Scientist: How does a binder cover exposed leucines while accommodating the polar and positively charged side chains beside them? That is the problem at this site on the melibiose operon regulatory protein of Stieleria maiorica.

The target, possibly one domain of the protein: MTLNTLITRHRVAETQRLLVTSDEQILNIALESGFDSLSRFNRAFKDVTGTKPRSFRKSCRVPITAP

The starting 78-residue minibinder: SYAARLKREAERILRRAVRREGPSRMLELVRDYIDEVVDLYRDGRDGEAREMAEGFEILVIEDPNPYVQELMRLLMAN

Colleague: All structures and binding effects here come from computation, not from laboratory measurement. Each variant is compared with the baseline, the best design so far.

Scientist: Take M26A/Y33H/P66E. Binder Met26 rests on target Leu27 and Leu31, binder Tyr33 on target Leu38 and Ser39, and binder Pro66 has no lasting contact.

Colleague: This is predicted to impair binding severely, and no reliable bound arrangement emerges. Stripping nonpolar surface from the binder's second helix may be responsible, but the three changes cannot be separated.

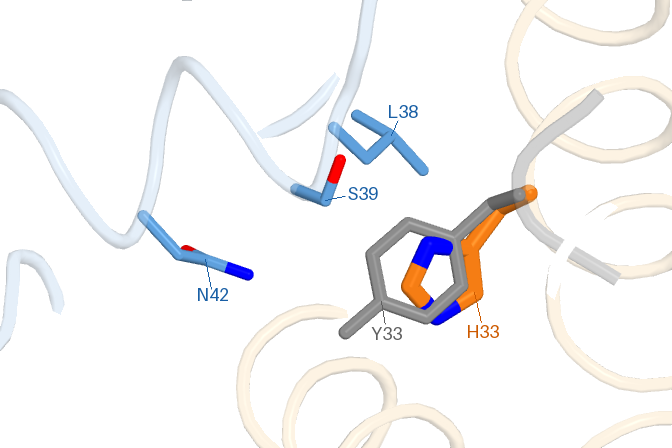
Y33H beside target Leu38, Ser39 and Asn42, with the old side chain gray, the new one orange and target residues blue. In every panel, a dashed line is a polar contact in that particular model; the discussion ignores those that don't recur across predictions.

Scientist: What about D63N? That loop aspartate only grazes target Gln25 and Leu27.

Colleague: It is predicted to improve binding and becomes the baseline. The asparagine is just as peripheral, so its contacts don't explain the gain, though a backbone hydrogen bond appears between binder Leu59 and target Leu27.

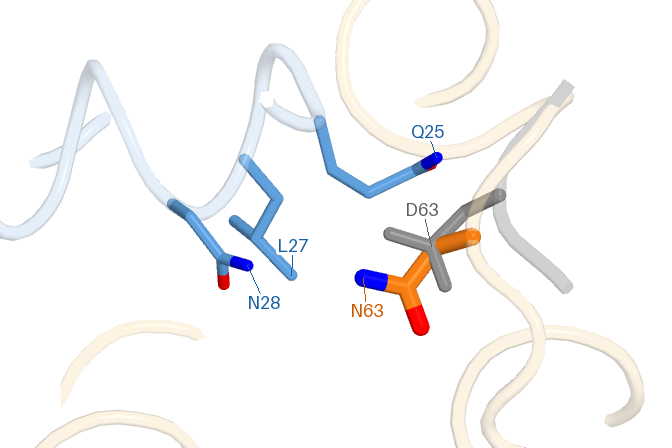
D63N near target Gln25, Leu27 and Asn28.

Scientist: In the third helix, G55D/I58D replaces a glycine whose backbone hydrogen-bonds to target Asn42 and an isoleucine lying against target Lys52.

Colleague: The pair is predicted to improve binding, so both carry forward. Binder Asp55 hydrogen-bonds to target Asn42 and forms salt bridges with target Lys46 and Lys52. Binder Asp58 meets target Lys52 and Arg54, hydrogen-bonding to the latter's backbone. Polar side chains plausibly suit this basic patch, though neither change is isolated.

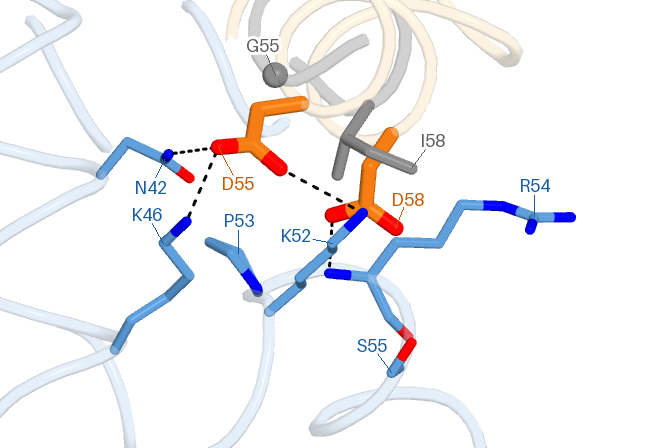
G55D/I58D with target Asn42, Lys46, Lys52 and Arg54.

Scientist: And V30K/Y33W? The valine brushes target Leu27 and Leu38, while the tyrosine covers target Leu38 and Ser39.

Colleague: Predicted binding is about the same, and the baseline stays. The lysine remains marginal and the tryptophan also reaches target Asn42. Two hydrogen bonds lost elsewhere may offset the extra coverage.

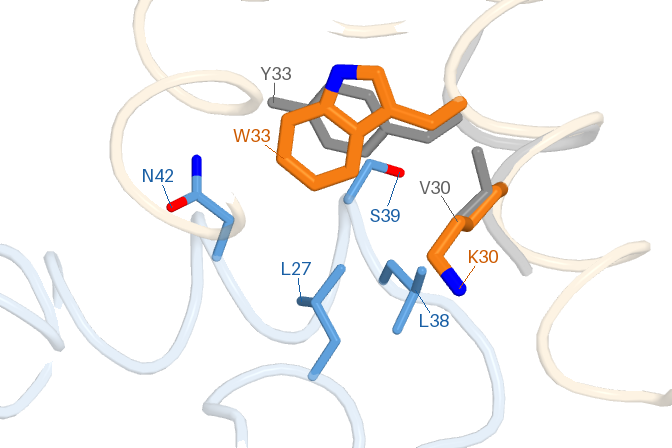
V30K/Y33W with target Leu27, Leu38, Ser39 and Asn42.

Scientist: D58F swaps out the aspartate that touches target Lys52 and bonds to the backbone of target Arg54. What follows?

Colleague: That change alone is predicted to impair binding sharply. The ring contacts target Ile26, Pro53 and Arg54, but the backbone bond goes, as do binder Asp55's bonds to target Asn42 and Lys46. A bulky nonpolar group probably disrupts this polar neighborhood.

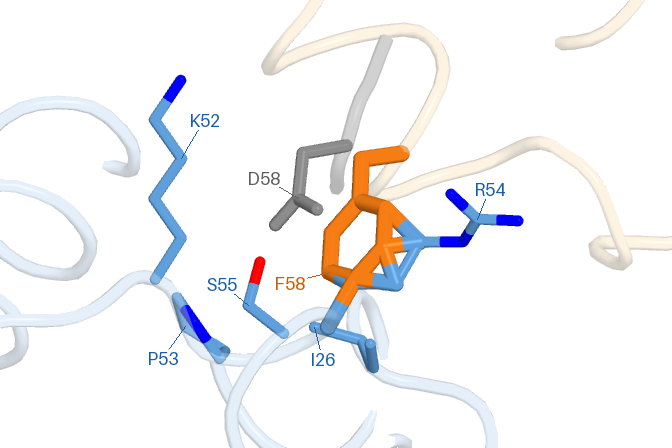
D58F among target Ile26, Lys52, Pro53 and Arg54.

Scientist: Consider M26F/L59F/N63T. On the target, the methionine touches Leu27, the leucine touches Phe41 and Pro53, and the asparagine's backbone bonds to Gln25.

Colleague: Together they are predicted to impair binding greatly. Binder Phe26 keeps its contact, binder Phe59 adds target Leu27 and Asn42, and the threonine scarcely reaches target Gln25. The larger rings may shift the fit, since hydrogen bonds disappear elsewhere.

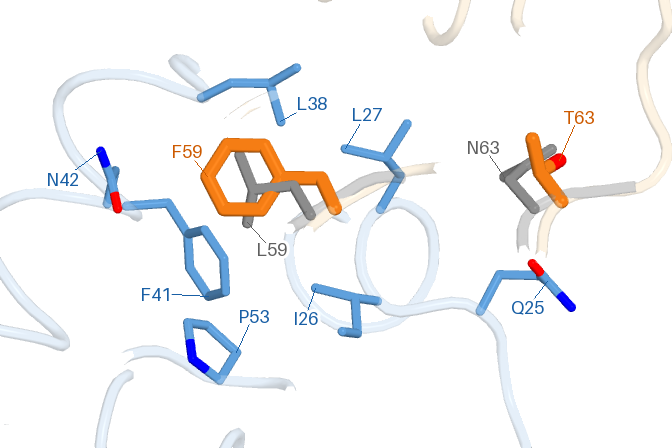
L59F/N63T with target Gln25, Leu27, Phe41, Asn42 and Pro53.

Scientist: How does M26K/D58Q fare? The methionine sits on target Leu27, the aspartate against target Lys52 and Arg54.

Colleague: It is predicted to leave binding much as it is, and isn't kept. The lysine spans target Leu27 and Leu31 and hydrogen-bonds to target Asn28. The glutamine retains the aspartate's neighbors and bonds to target Ser55, suggesting that polarity without charge can serve at binder position 58.

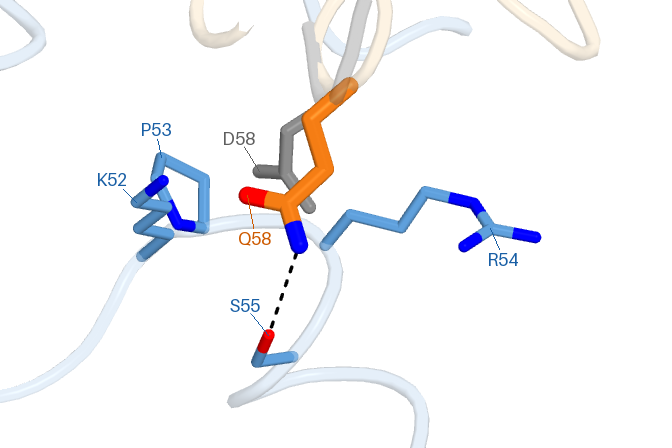
D58Q beside target Lys52, Arg54 and Ser55.

Scientist: Then R25Y/D58W/L59I? On the target, the arginine meets Leu31 and the Asp36 backbone, the aspartate Lys52 and Arg54, and the leucine Phe41 and Pro53.

Colleague: Here the prediction is heavily impaired binding. Of those target partners, the tyrosine keeps only Leu31 and the tryptophan only Lys52, while the isoleucine moves to Leu27 and Asn42. Another aromatic at binder position 58 is a reasonable suspect, given D58F.

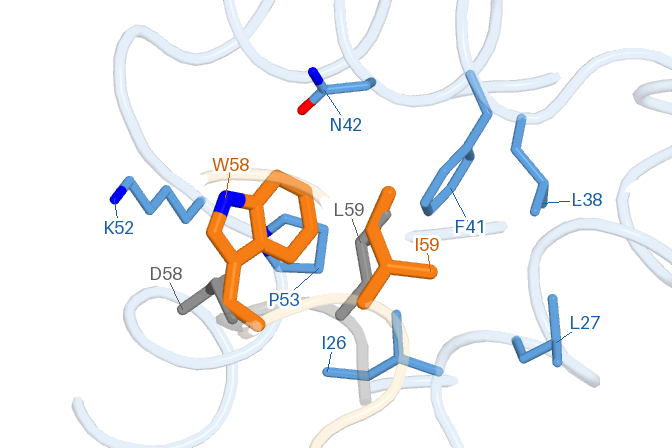
D58W/L59I with target Leu27, Phe41, Asn42 and Lys52.

Scientist: L40A/E62D changes a leucine with no persistent target contact and a loop glutamate salt-bridged to target Arg54.

Colleague: Little effect on binding is predicted, so the baseline holds. The shorter aspartate gives up the bridge and lies against target Gln25. That bridge may be dispensable, or new contacts with target Leu31 may compensate.

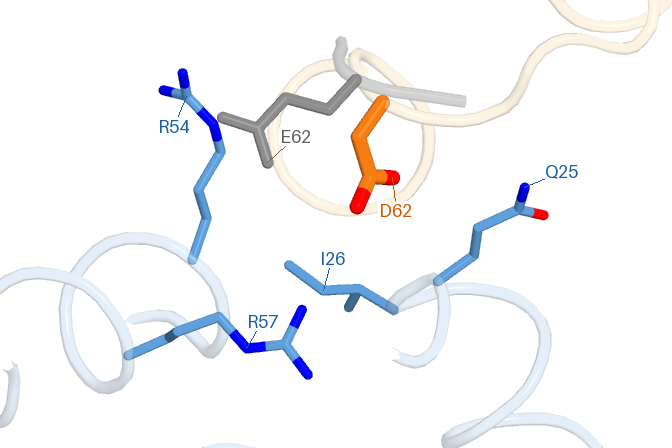
E62D near target Gln25 and Arg54.

Scientist: What of M26F/L59Y/E62D? Their present target partners are Leu27 for the methionine, Phe41 and Pro53 for the leucine, and Arg54 for the glutamate.

Colleague: This variant is predicted to impair binding strongly. Those partners all remain, and the tyrosine adds target Ile26 and a hydrogen bond to target Asn42. Yet binder Arg25 and Asp58 lose their bonds to the target backbone, perhaps displaced by the added bulk.

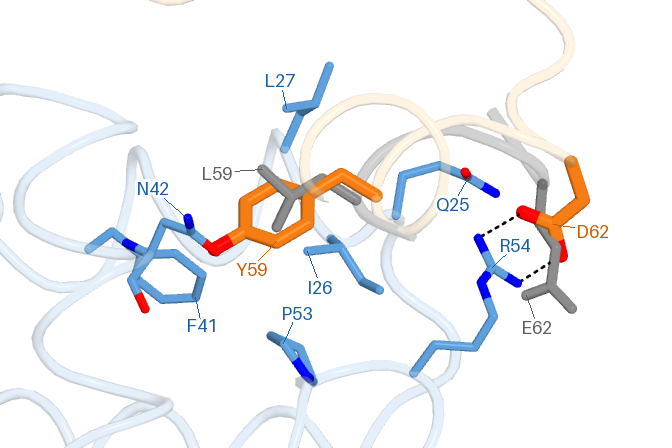
L59Y/E62D with target Ile26, Phe41, Asn42, Pro53 and Arg54.

Scientist: Suppose it's L59Y/P64Y, altering that leucine on target Phe41 and Pro53 and the loop proline on target Gln25.

Colleague: Binding is predicted to be far weaker. Binder Tyr59 hydrogen-bonds to target Asn42 and the backbone of target Leu38, but binder Tyr64 only skims target Gln25, and binder Val60 leaves target Leu27. Crowding or a loop loosened by losing proline could be the cause.

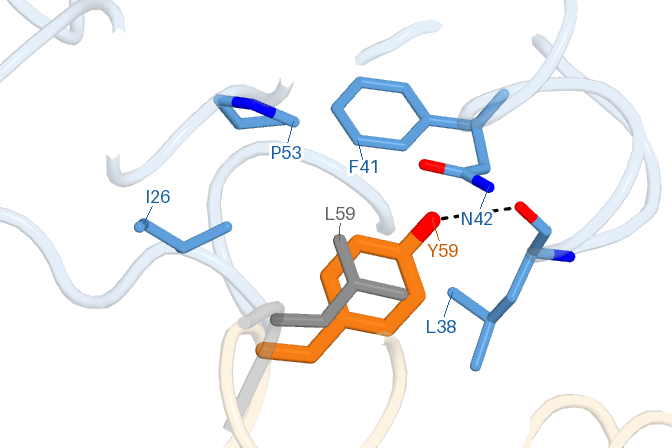
L59Y among target Ile26, Leu38, Phe41 and Asn42.

Scientist: N63D restores the original residue, where the asparagine's backbone now bonds to target Gln25. Does it matter?

Colleague: The reversal is predicted to be roughly neutral, so the asparagine stays. The aspartate makes only glancing contact with target Gln25 and Leu27. Asparagine's earlier advantage apparently depends on the surrounding sequence.

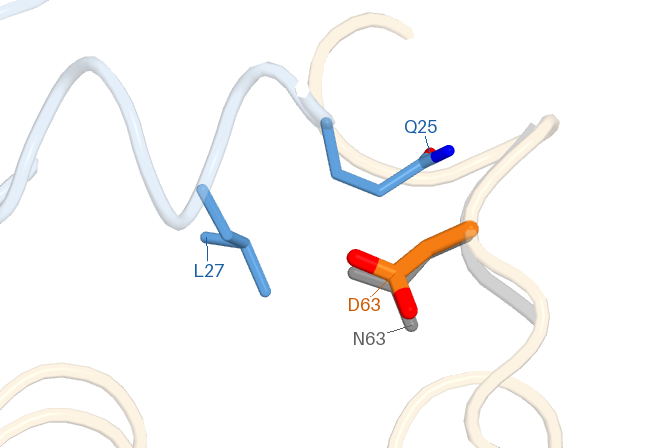
N63D beside target Gln25 and Leu27.

Scientist: And M26I/E62D/N63D? The old residues contact target Leu27, Arg54 and Gln25, respectively.

Colleague: The combination is predicted to improve binding, and all three enter the baseline. The isoleucine covers target Leu27, Asn28 and Leu31. Binder Asp62 keeps the salt bridge, and binder Asp63 rests on target Gln25. Broader coverage of the leucines is a plausible reason, although M26I never appears alone.

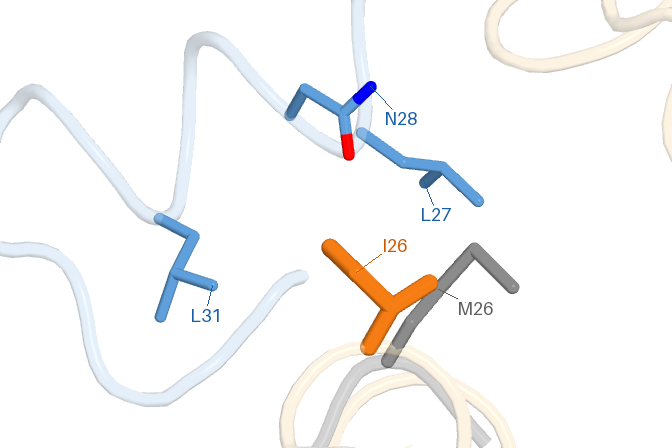
M26I against target Leu27, Asn28 and Leu31.

Scientist: D55L removes an aspartate that now just forms a salt bridge with target Lys52.

Colleague: Predicted binding hardly moves, and the aspartate is retained. Leucine leans on the same lysine, so contact with its hydrocarbon stem may substitute for charge pairing.

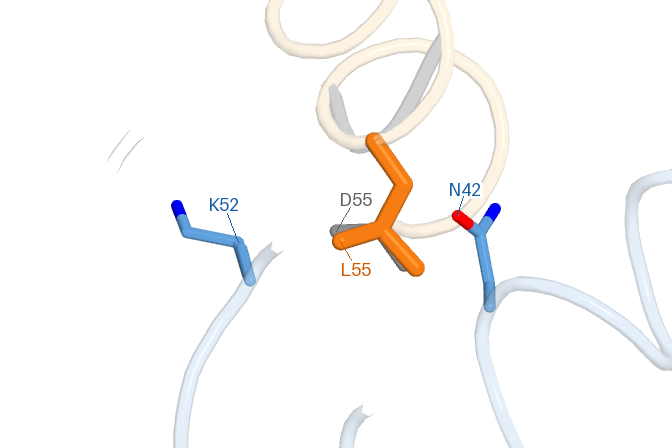
D55L near target Asn42 and Lys52.

Scientist: What happens with L59H? The leucine currently nestles against target Phe41 and Asn42.

Colleague: It is predicted to leave binding essentially unchanged, so leucine stays. Histidine contacts target Ile26, Leu38 and Pro53 and hydrogen-bonds to target Asn42. A compact polar ring seems to fit this partly polar pocket.

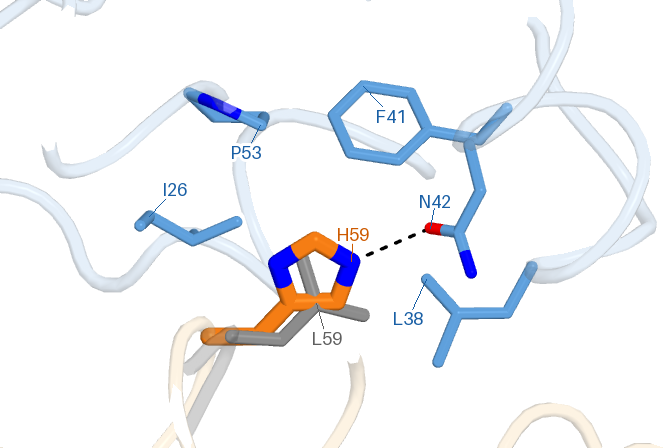
L59H among target Ile26, Leu38, Asn42 and Pro53.

Scientist: Take Y33T/L59T/P64L. On the target, the tyrosine covers Leu38 and Ser39, the leucine Phe41 and Asn42, and the proline Gln25.

Colleague: These changes are predicted to impair binding. Binder Thr33 hardly reaches target Leu38, and binder Thr59 leaves target Phe41 for Ile26 and Leu27 while bonding to Asn42. The new leucine's backbone bonds to target Gln25. The smaller threonines probably sacrifice useful packing.

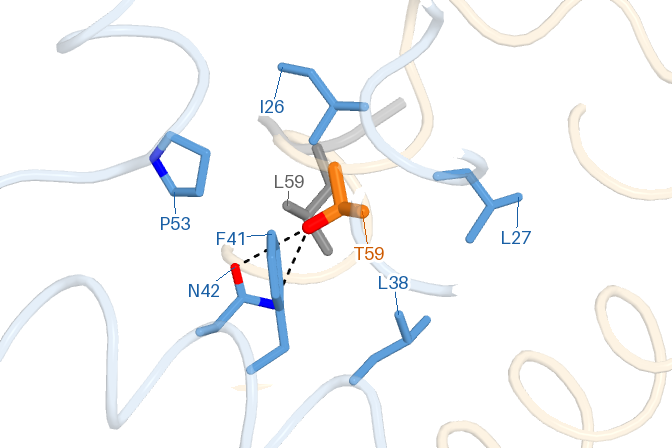
L59T with target Ile26, Leu27, Phe41 and Asn42.

Scientist: How about Y33F/D62Y/P64Q? The tyrosine lies on target Leu38 and Ser39, the aspartate pairs with target Arg54, and the proline meets target Gln25.

Colleague: Impaired binding is the prediction. Phenylalanine preserves the packing, and glutamine adds a backbone hydrogen bond to target Gln25, but binder Tyr62 touches target Arg54 without a salt bridge. Losing the loop's charge or its proline might account for it.

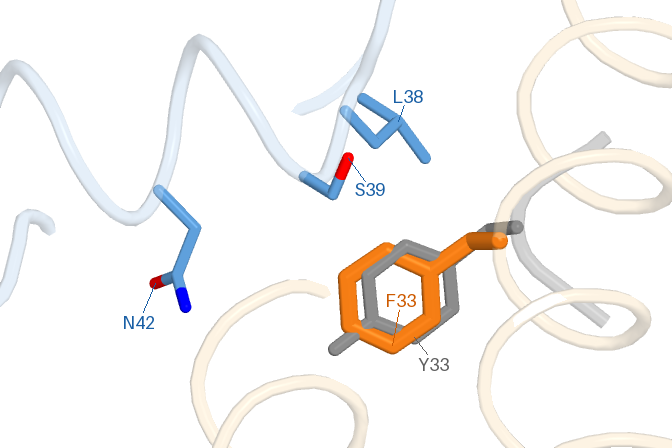
Y33F beside target Leu38, Ser39 and Asn42.

Scientist: And Y33L/V68K, replacing that tyrosine on target Leu38 and Ser39 and a fourth-helix valine on target Leu27?

Colleague: No appreciable difference in binding is predicted, and neither is adopted. The leucine retains target Leu38 and the lysine target Leu27, suggesting that their hydrocarbon portions suffice.

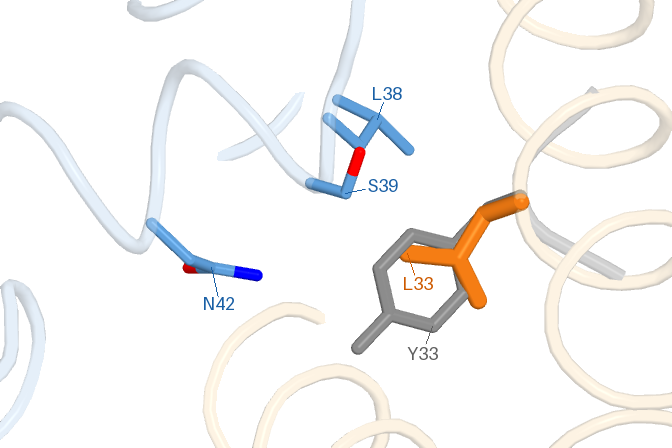
Y33L beside target Leu38, Ser39 and Asn42.

Scientist: Which design comes out best overall?

Colleague: The one carrying M26I/G55D/I58D/E62D, with binder position 63 back at aspartate. It is predicted to bind far better than the start, with a confidently modelled interface.

Its sequence: SYAARLKREAERILRRAVRREGPSRILELVRDYIDEVVDLYRDGRDGEAREMAEDFEDLVIDDPNPYVQELMRLLMAN

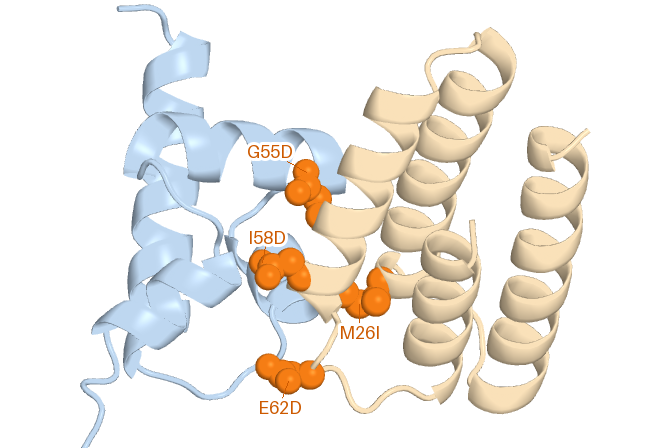
The final complex, with the target pale blue, the binder pale orange and side chains that differ from the start as orange spheres.

Scientist: So what does this target want from a binder?

Colleague: The predictions favor nonpolar cover for target Leu27, Leu31 and Leu38, supplied by binder Ile26, Leu29, Tyr33, Val60 and Val68. Binder position 33 appears to need a sizeable hydrophobic side chain, not necessarily aromatic. Binder position 59, near target Phe41 and Asn42, accepts leucine or histidine. Facing target Lys52 and Arg54, they favor a polar residue at binder position 58 and an acidic one at 62, while 55 takes aspartate or leucine.

The clearest thing to avoid in the binder is an aromatic at 58. Phenylalanine, tyrosine or beta-branched residues at 59, histidine or threonine at 33, and replacing Pro64 also accompany weaker predicted binding, though always alongside other changes.